# Helix packing on a Uma2 family endonuclease

The starting design was an 84-residue helical minibinder that lay against its target, a Uma2 family endonuclease from Eubacteriales, mainly through its first and fourth helices. All structures and outcomes here are computational predictions, and the effects on binding have not been measured by experiment.

Target sequence: MTIEEMKKKKTEKGYTNEMLSKLSGVPLGTVQKIMSGETTAPRKLTIDALSKVLGDGLVDYTKVTYPESGMVSETAVAYSAEGGKKRYTIDDYYAIPDDRRVELIDGVIYDMGAPSLTHQRILGDLFVLFRECASKHNMPCEVYLSPCDVRLDKDNYTMVQPDLLVICGEYDENGIRYEGAPEMVVEILSPSSRSKDMVLKLYKYQNAGVKEYWIIDSKHRTVYVHEFMDEDYAPKQYDFDAEIPVGISGGKCSIDFSKVRA

Starting binder sequence: DIEREIKKLLAILEFRQSYVRSEIDNDDVVEEFFALSDDGDDDLEDILAKLDDAGEDSIEAIRIFFQVRKPIVKEITDLLDELQ

On the binder's first helix, F15 sat among target M198, L202, Y224, H226 and P235, while Y19 hydrogen bonded to target S195. On the fourth helix, I64 rested near target V199 and L200, and V73 and I76 met target M19. Binder E23, D38 and D81 formed salt bridges with target R194, K10 and K22, respectively. A script chose the mutations, making each variant from the current lead, the best design up to that point.

## 1. Position 8

The modeled complex suggested that K to S at position 8 loosened binding relative to the starting design. Binder K8 had packed on target Q206 and Y233, whereas the serine variant could not be placed with confidence. Serine may have been too short and polar to replace the hydrocarbon stem of lysine. The starting design remained the lead.

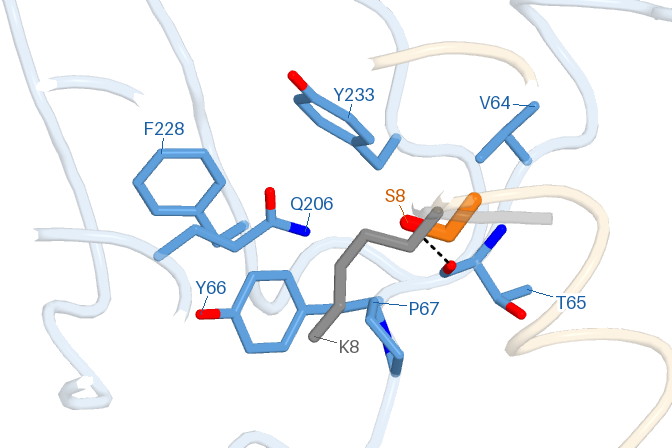
K to S at binder position 8 near target Q206, F228 and Y233, with the old side chain gray, the new one orange and target residues blue. Only one of the repeated predictions is pictured each time, with dashes for its possible hydrogen bonds; only those that persist from model to model count as bonds in the text.

## 2. Position 64

When I to M at position 64 was applied, predicted binding went up. Methionine kept isoleucine's contacts with target S195, K196, V199 and L200 and also reached target Y110. Farther along the fourth helix, binder V68 and P71 gained packing on target Y203.

The longer, flexible side chain probably filled this surface better, enough to outweigh the loss of hydrogen bonds from binder E14 to target Y15 and binder Q67 to target Y110. This variant became the current lead.

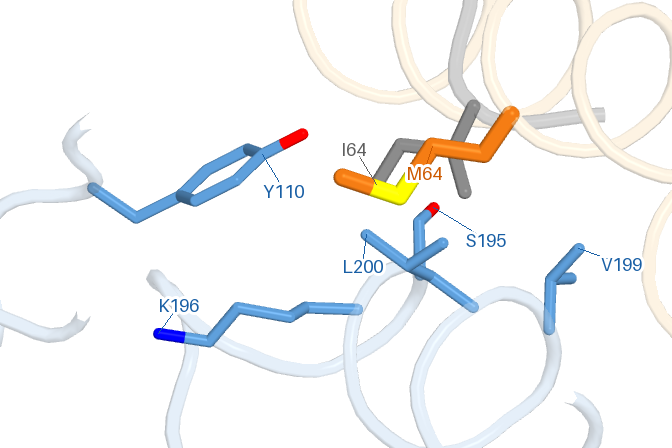
I to M at binder position 64, with target Y110, S195, K196, V199 and L200.

## 3. Positions 7 and 83

K to V at position 7 together with L to H at position 83 greatly weakened predicted binding. Binder K7 had made no lasting target contact, and L83 had leaned on target T62. The variant had no reliable pose. Valine favors helices less than lysine does, and histidine is more polar than leucine, so either could have contributed. Neither was kept.

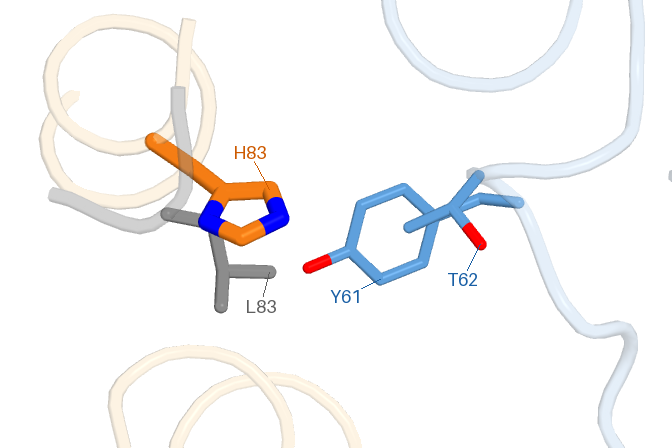
L to H at binder position 83, beside target Y61 and T62.

## 4. Positions 21 and 60

The model suggested that R to K at position 21, with E to D at position 60, loosened binding. Binder R21 had only grazed target T11, and the lysine formed a salt bridge with target E12. The shorter aspartate, however, lost the packing that binder E60 had made on target S195. An exposed salt bridge often gains little because both charges are already well solvated, which may be why the pair brought no net benefit. The lead was unchanged.

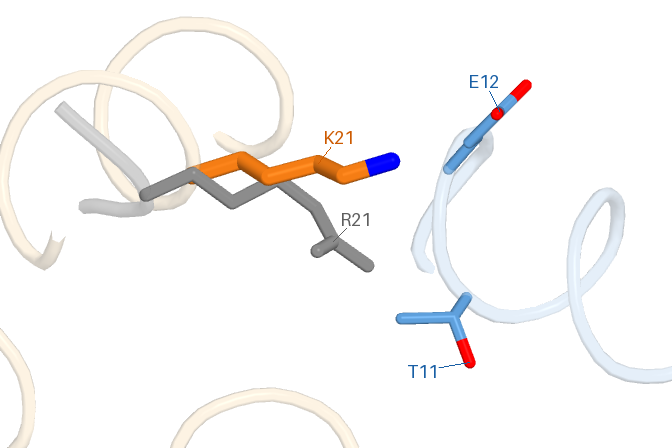
R to K at binder position 21, with target T11 and E12.

## 5. Positions 75 and 80

With E to R at position 75 and L to K at position 80, predicted binding went down. Binder E75 had merely brushed target N207, but L80 had packed on target K22, L23 and Y61. Neither replacement held a contact. The pose shifted, and binder I6, L10 and L13 lost their packing on target Y61, Y15 and M19, respectively. Putting a charge on a largely nonpolar patch was a plausible cause, though it was not tested alone. Both mutations were discarded.

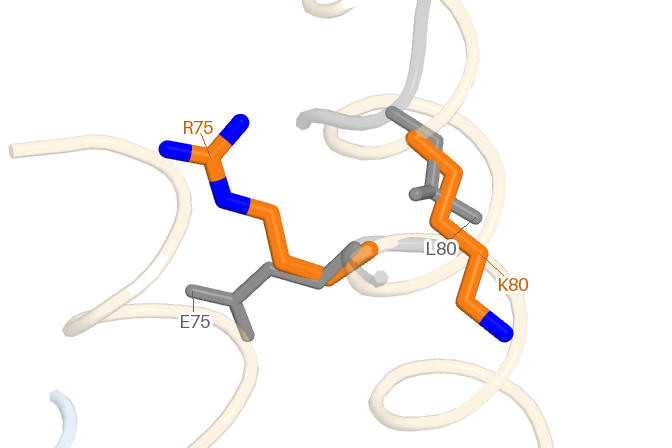
E to R at binder position 75 and L to K at position 80, with the old binder overlaid on the new pose and no target residue near enough to draw.

## 6. Position 18

S to K at position 18 sharply weakened binding in the prediction and was not retained. Binder S18 had no persistent contact with the target, yet the lysine variant lacked a dependable pose. The contacts did not explain the loss, although a long side chain might have crowded the neighboring binder F15 and Y19.

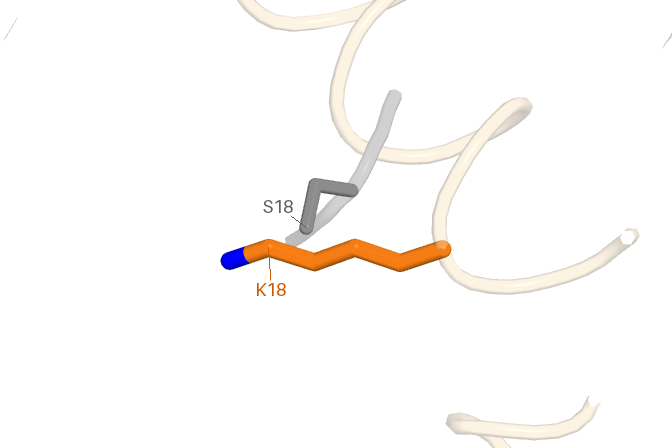
S to K at binder position 18, with the variant overlaid on the earlier pose and no target residue near enough to draw.

## 7. Position 8

The modeling suggested that K to V at position 8 loosened binding greatly. In the current lead, binder K8 lay against target F228 and Y233; with valine, the binder's placement became uncertain. Valine can pack on aromatic rings, but in this particular sequence it apparently could not stand in for lysine. The lead kept K8.

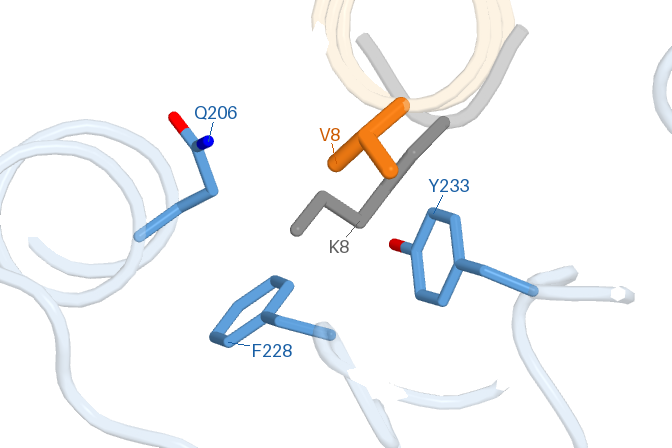
K to V at binder position 8, with target Q206, F228 and Y233.

## 8. Position 63

When R to T at position 63 was introduced, computed binding fell. Neither side chain touched the target consistently, and binder Q67 even regained its hydrogen bond to target Y110, so the contacts offered no explanation. Threonine's lower helix propensity might have mattered next to binder M64. Arginine was retained.

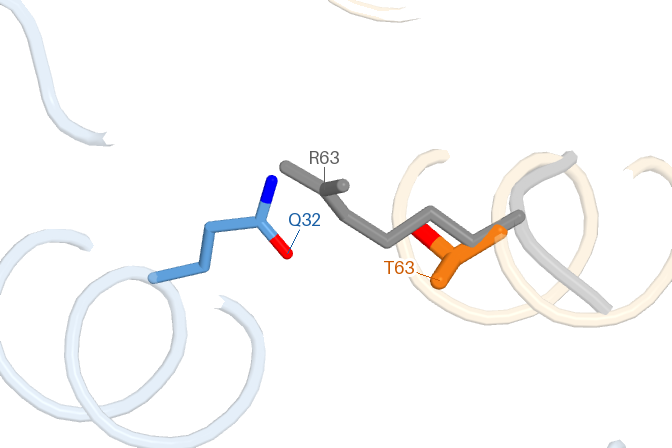
R to T at binder position 63, with target Q32 and the old binder overlaid on the new pose.

## 9. Position 38

D to E at position 38 weakened predicted binding. Both acids formed a salt bridge from this binder loop to target K10. Elsewhere, contacts appeared with target Y15, M19 and Y61, while binder P71 lost its packing on target Y203. The extra methylene may have nudged the binder into a poorer fit despite preserving the charge. The lead kept aspartate.

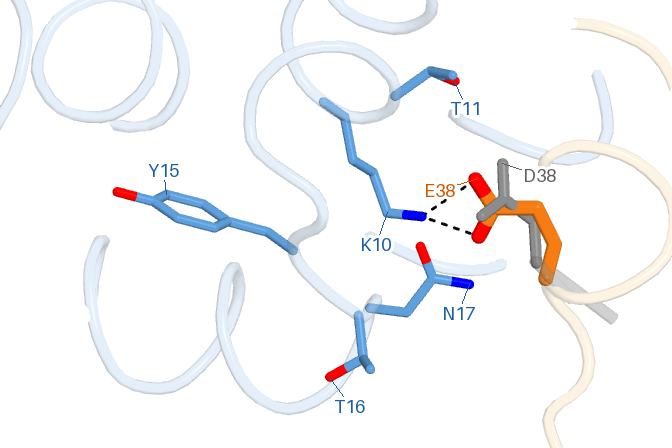
D to E at binder position 38, with target K10, T16 and N17.

## 10. Position 76

The modeled complex indicated that I to M at position 76 loosened binding. Binder I76 had packed on target M19, but methionine found no stable partner, and a new backbone hydrogen bond from binder A61 to target S195 did not compensate. The same exchange had helped at position 64; here the compact, branched isoleucine seemed to fit better, and it stayed.

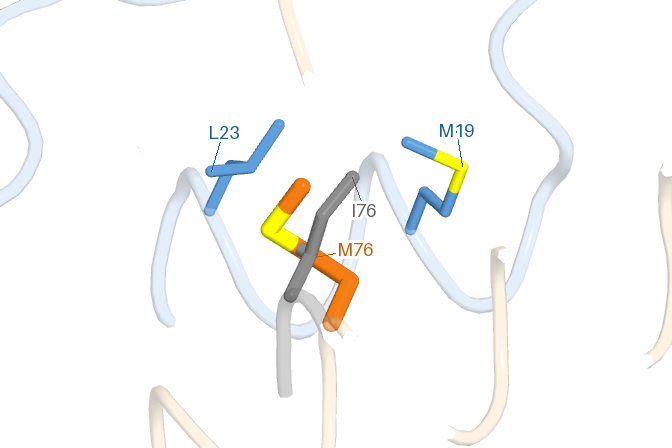
I to M at binder position 76, with target M19 and L23.

## 11. Positions 57, 68 and 83

Applying D to V at position 57, V to A at position 68 and L to M at position 83 lowered predicted binding. The first and third mutations gave up a faint touch on target S195 and packing on target T62, respectively. Alanine at 68 kept target L200 and met V199 but no longer reached Y203. Binder M64 also lost target V199, and the salt bridge from binder E23 to target R194 disappeared. Thinner packing may have been responsible, but no single mutation could be blamed. None was carried forward.

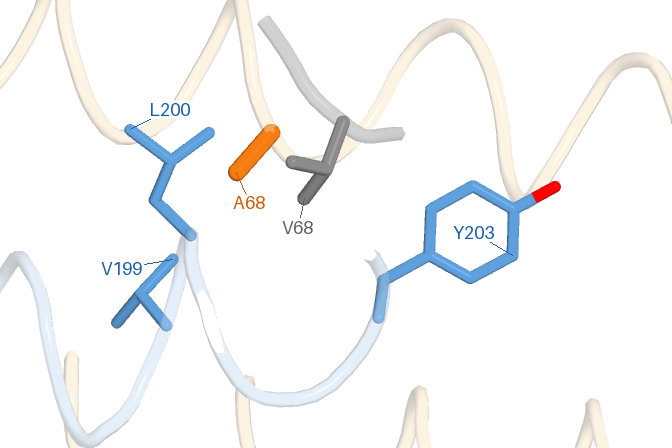
V to A at binder position 68, with target V199, L200 and Y203.

## 12. Position 12

I to T at position 12 strengthened predicted binding. Binder I12 had packed on target L202, Q206, F228 and Y233, whereas threonine retained only Y233. Binder K8 also stopped packing on target F228, while binder D38 gained contact with target N17. These mostly diminished contacts did not account for the improvement. The variant became the current lead.

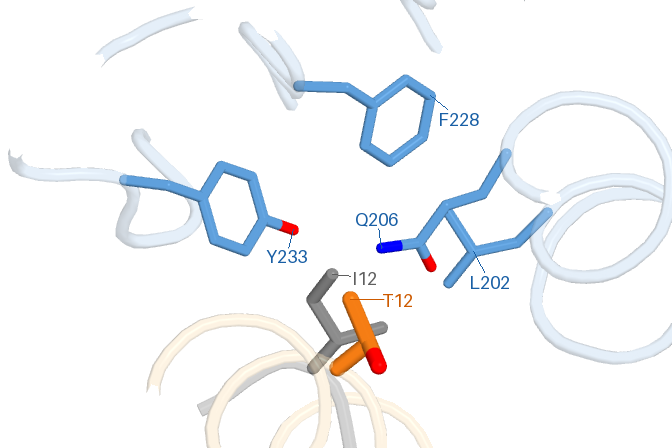
I to T at binder position 12, with target L202, Q206, F228 and Y233.

## 13. Positions 12, 59 and 67

The model suggested that T to I at position 12, I to K at position 59 and Q to K at position 67 together tightened binding. Isoleucine recovered its packing on target L202, Q206 and F228, and position 59 remained without a steady target contact. Binder K67 kept glutamine's contact with target L200 and added both packing and a hydrogen bond on target Y110, as suits a hydrocarbon stem with a polar tip. Binder R16 lost its hydrogen bond to the backbone of target V199 and its packing on L202.

Because the return to isoleucine undid a favorable mutation, the gain probably involved one or both lysines. All three mutations entered the current lead.

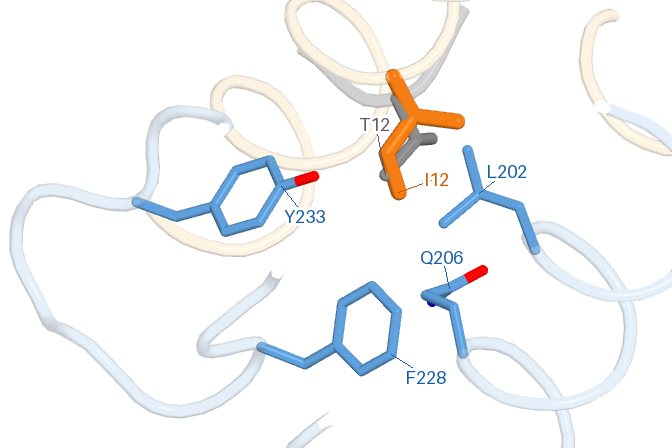
T to I at binder position 12, with target L202, Q206, F228 and Y233.

## 14. Positions 8 and 16

When K to V at position 8 and R to I at position 16 were applied together, predicted binding rose, and both were kept. Valine retained lysine's packing on target Q206 and Y233 but gave up F228. Binder R16 had packed on target V199, and isoleucine extended this to L202, placing a nonpolar side chain against a nonpolar surface. Binder R4 gained a hydrogen bond to the backbone of target F228 and packing on M229.

Valine at 8 had been strongly unfavorable in variant 7, so its effect appeared to depend on context. Binder I16, or the lysines now at 59 and 67, may have made the difference.

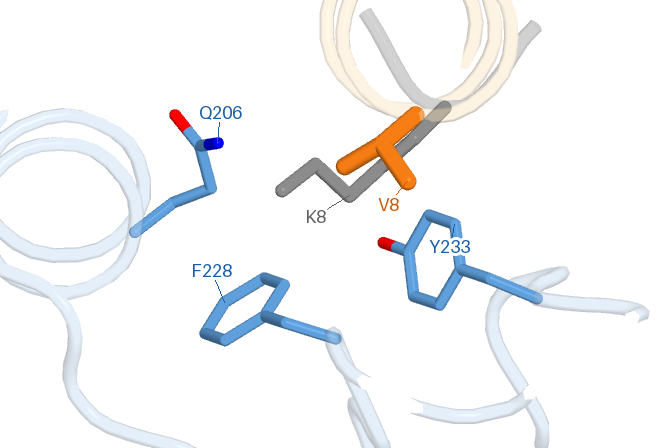
K to V at binder position 8, with target Q206, F228 and Y233.

## The resulting design

Variant 14 was the best design overall, with a confidently modeled interface and far better predicted binding than the start. It differed from the starting binder at V8, I16, K59, M64 and K67.

Final binder sequence: DIEREIKVLLAILEFIQSYVRSEIDNDDVVEEFFALSDDGDDDLEDILAKLDDAGEDSKEAIRMFFKVRKPIVKEITDLLDELQ

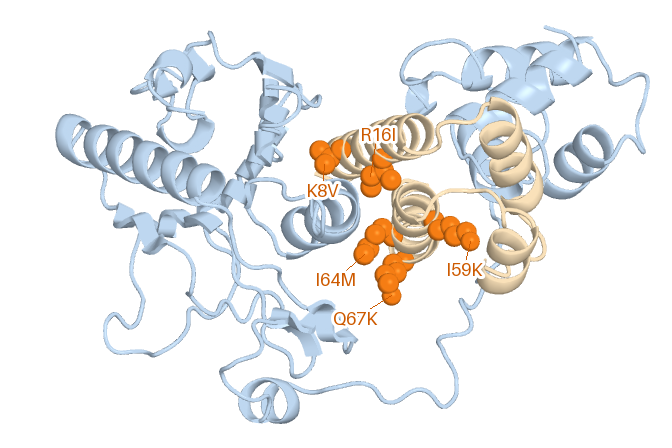
The whole final complex, with the target pale blue, the binder pale orange and side chains that differ from the start as orange spheres.

## What the predictions favored

The predictions favored nonpolar coverage of the target helix bearing M198, V199, L200, L202 and Y203. The binder's first helix supplied aromatic F15 and Y19, which were never varied, and aliphatic I16. Its fourth helix supplied a long, flexible methionine at 64, supported by K67, V68, P71 and I72. Near target Y233, binder position 12 accepted isoleucine or threonine, while valine at 8 was favored only in the company of other mutations.

On the patch formed by target M19, L23 and Y61, the favored designs kept binder I76 and L80. They also retained the salt bridges from binder E23, D38 and D81, with aspartate preferred to glutamate at 38.

The predictions argued against serine at binder position 8, lysine at 18, threonine at 63 and methionine at 76. Less directly, they disfavored combinations that charged position 80, shortened 60 or 68, or replaced L83. A new salt bridge or hydrogen bond did not by itself assure better predicted binding, and even positions without steady target contacts could not be changed freely.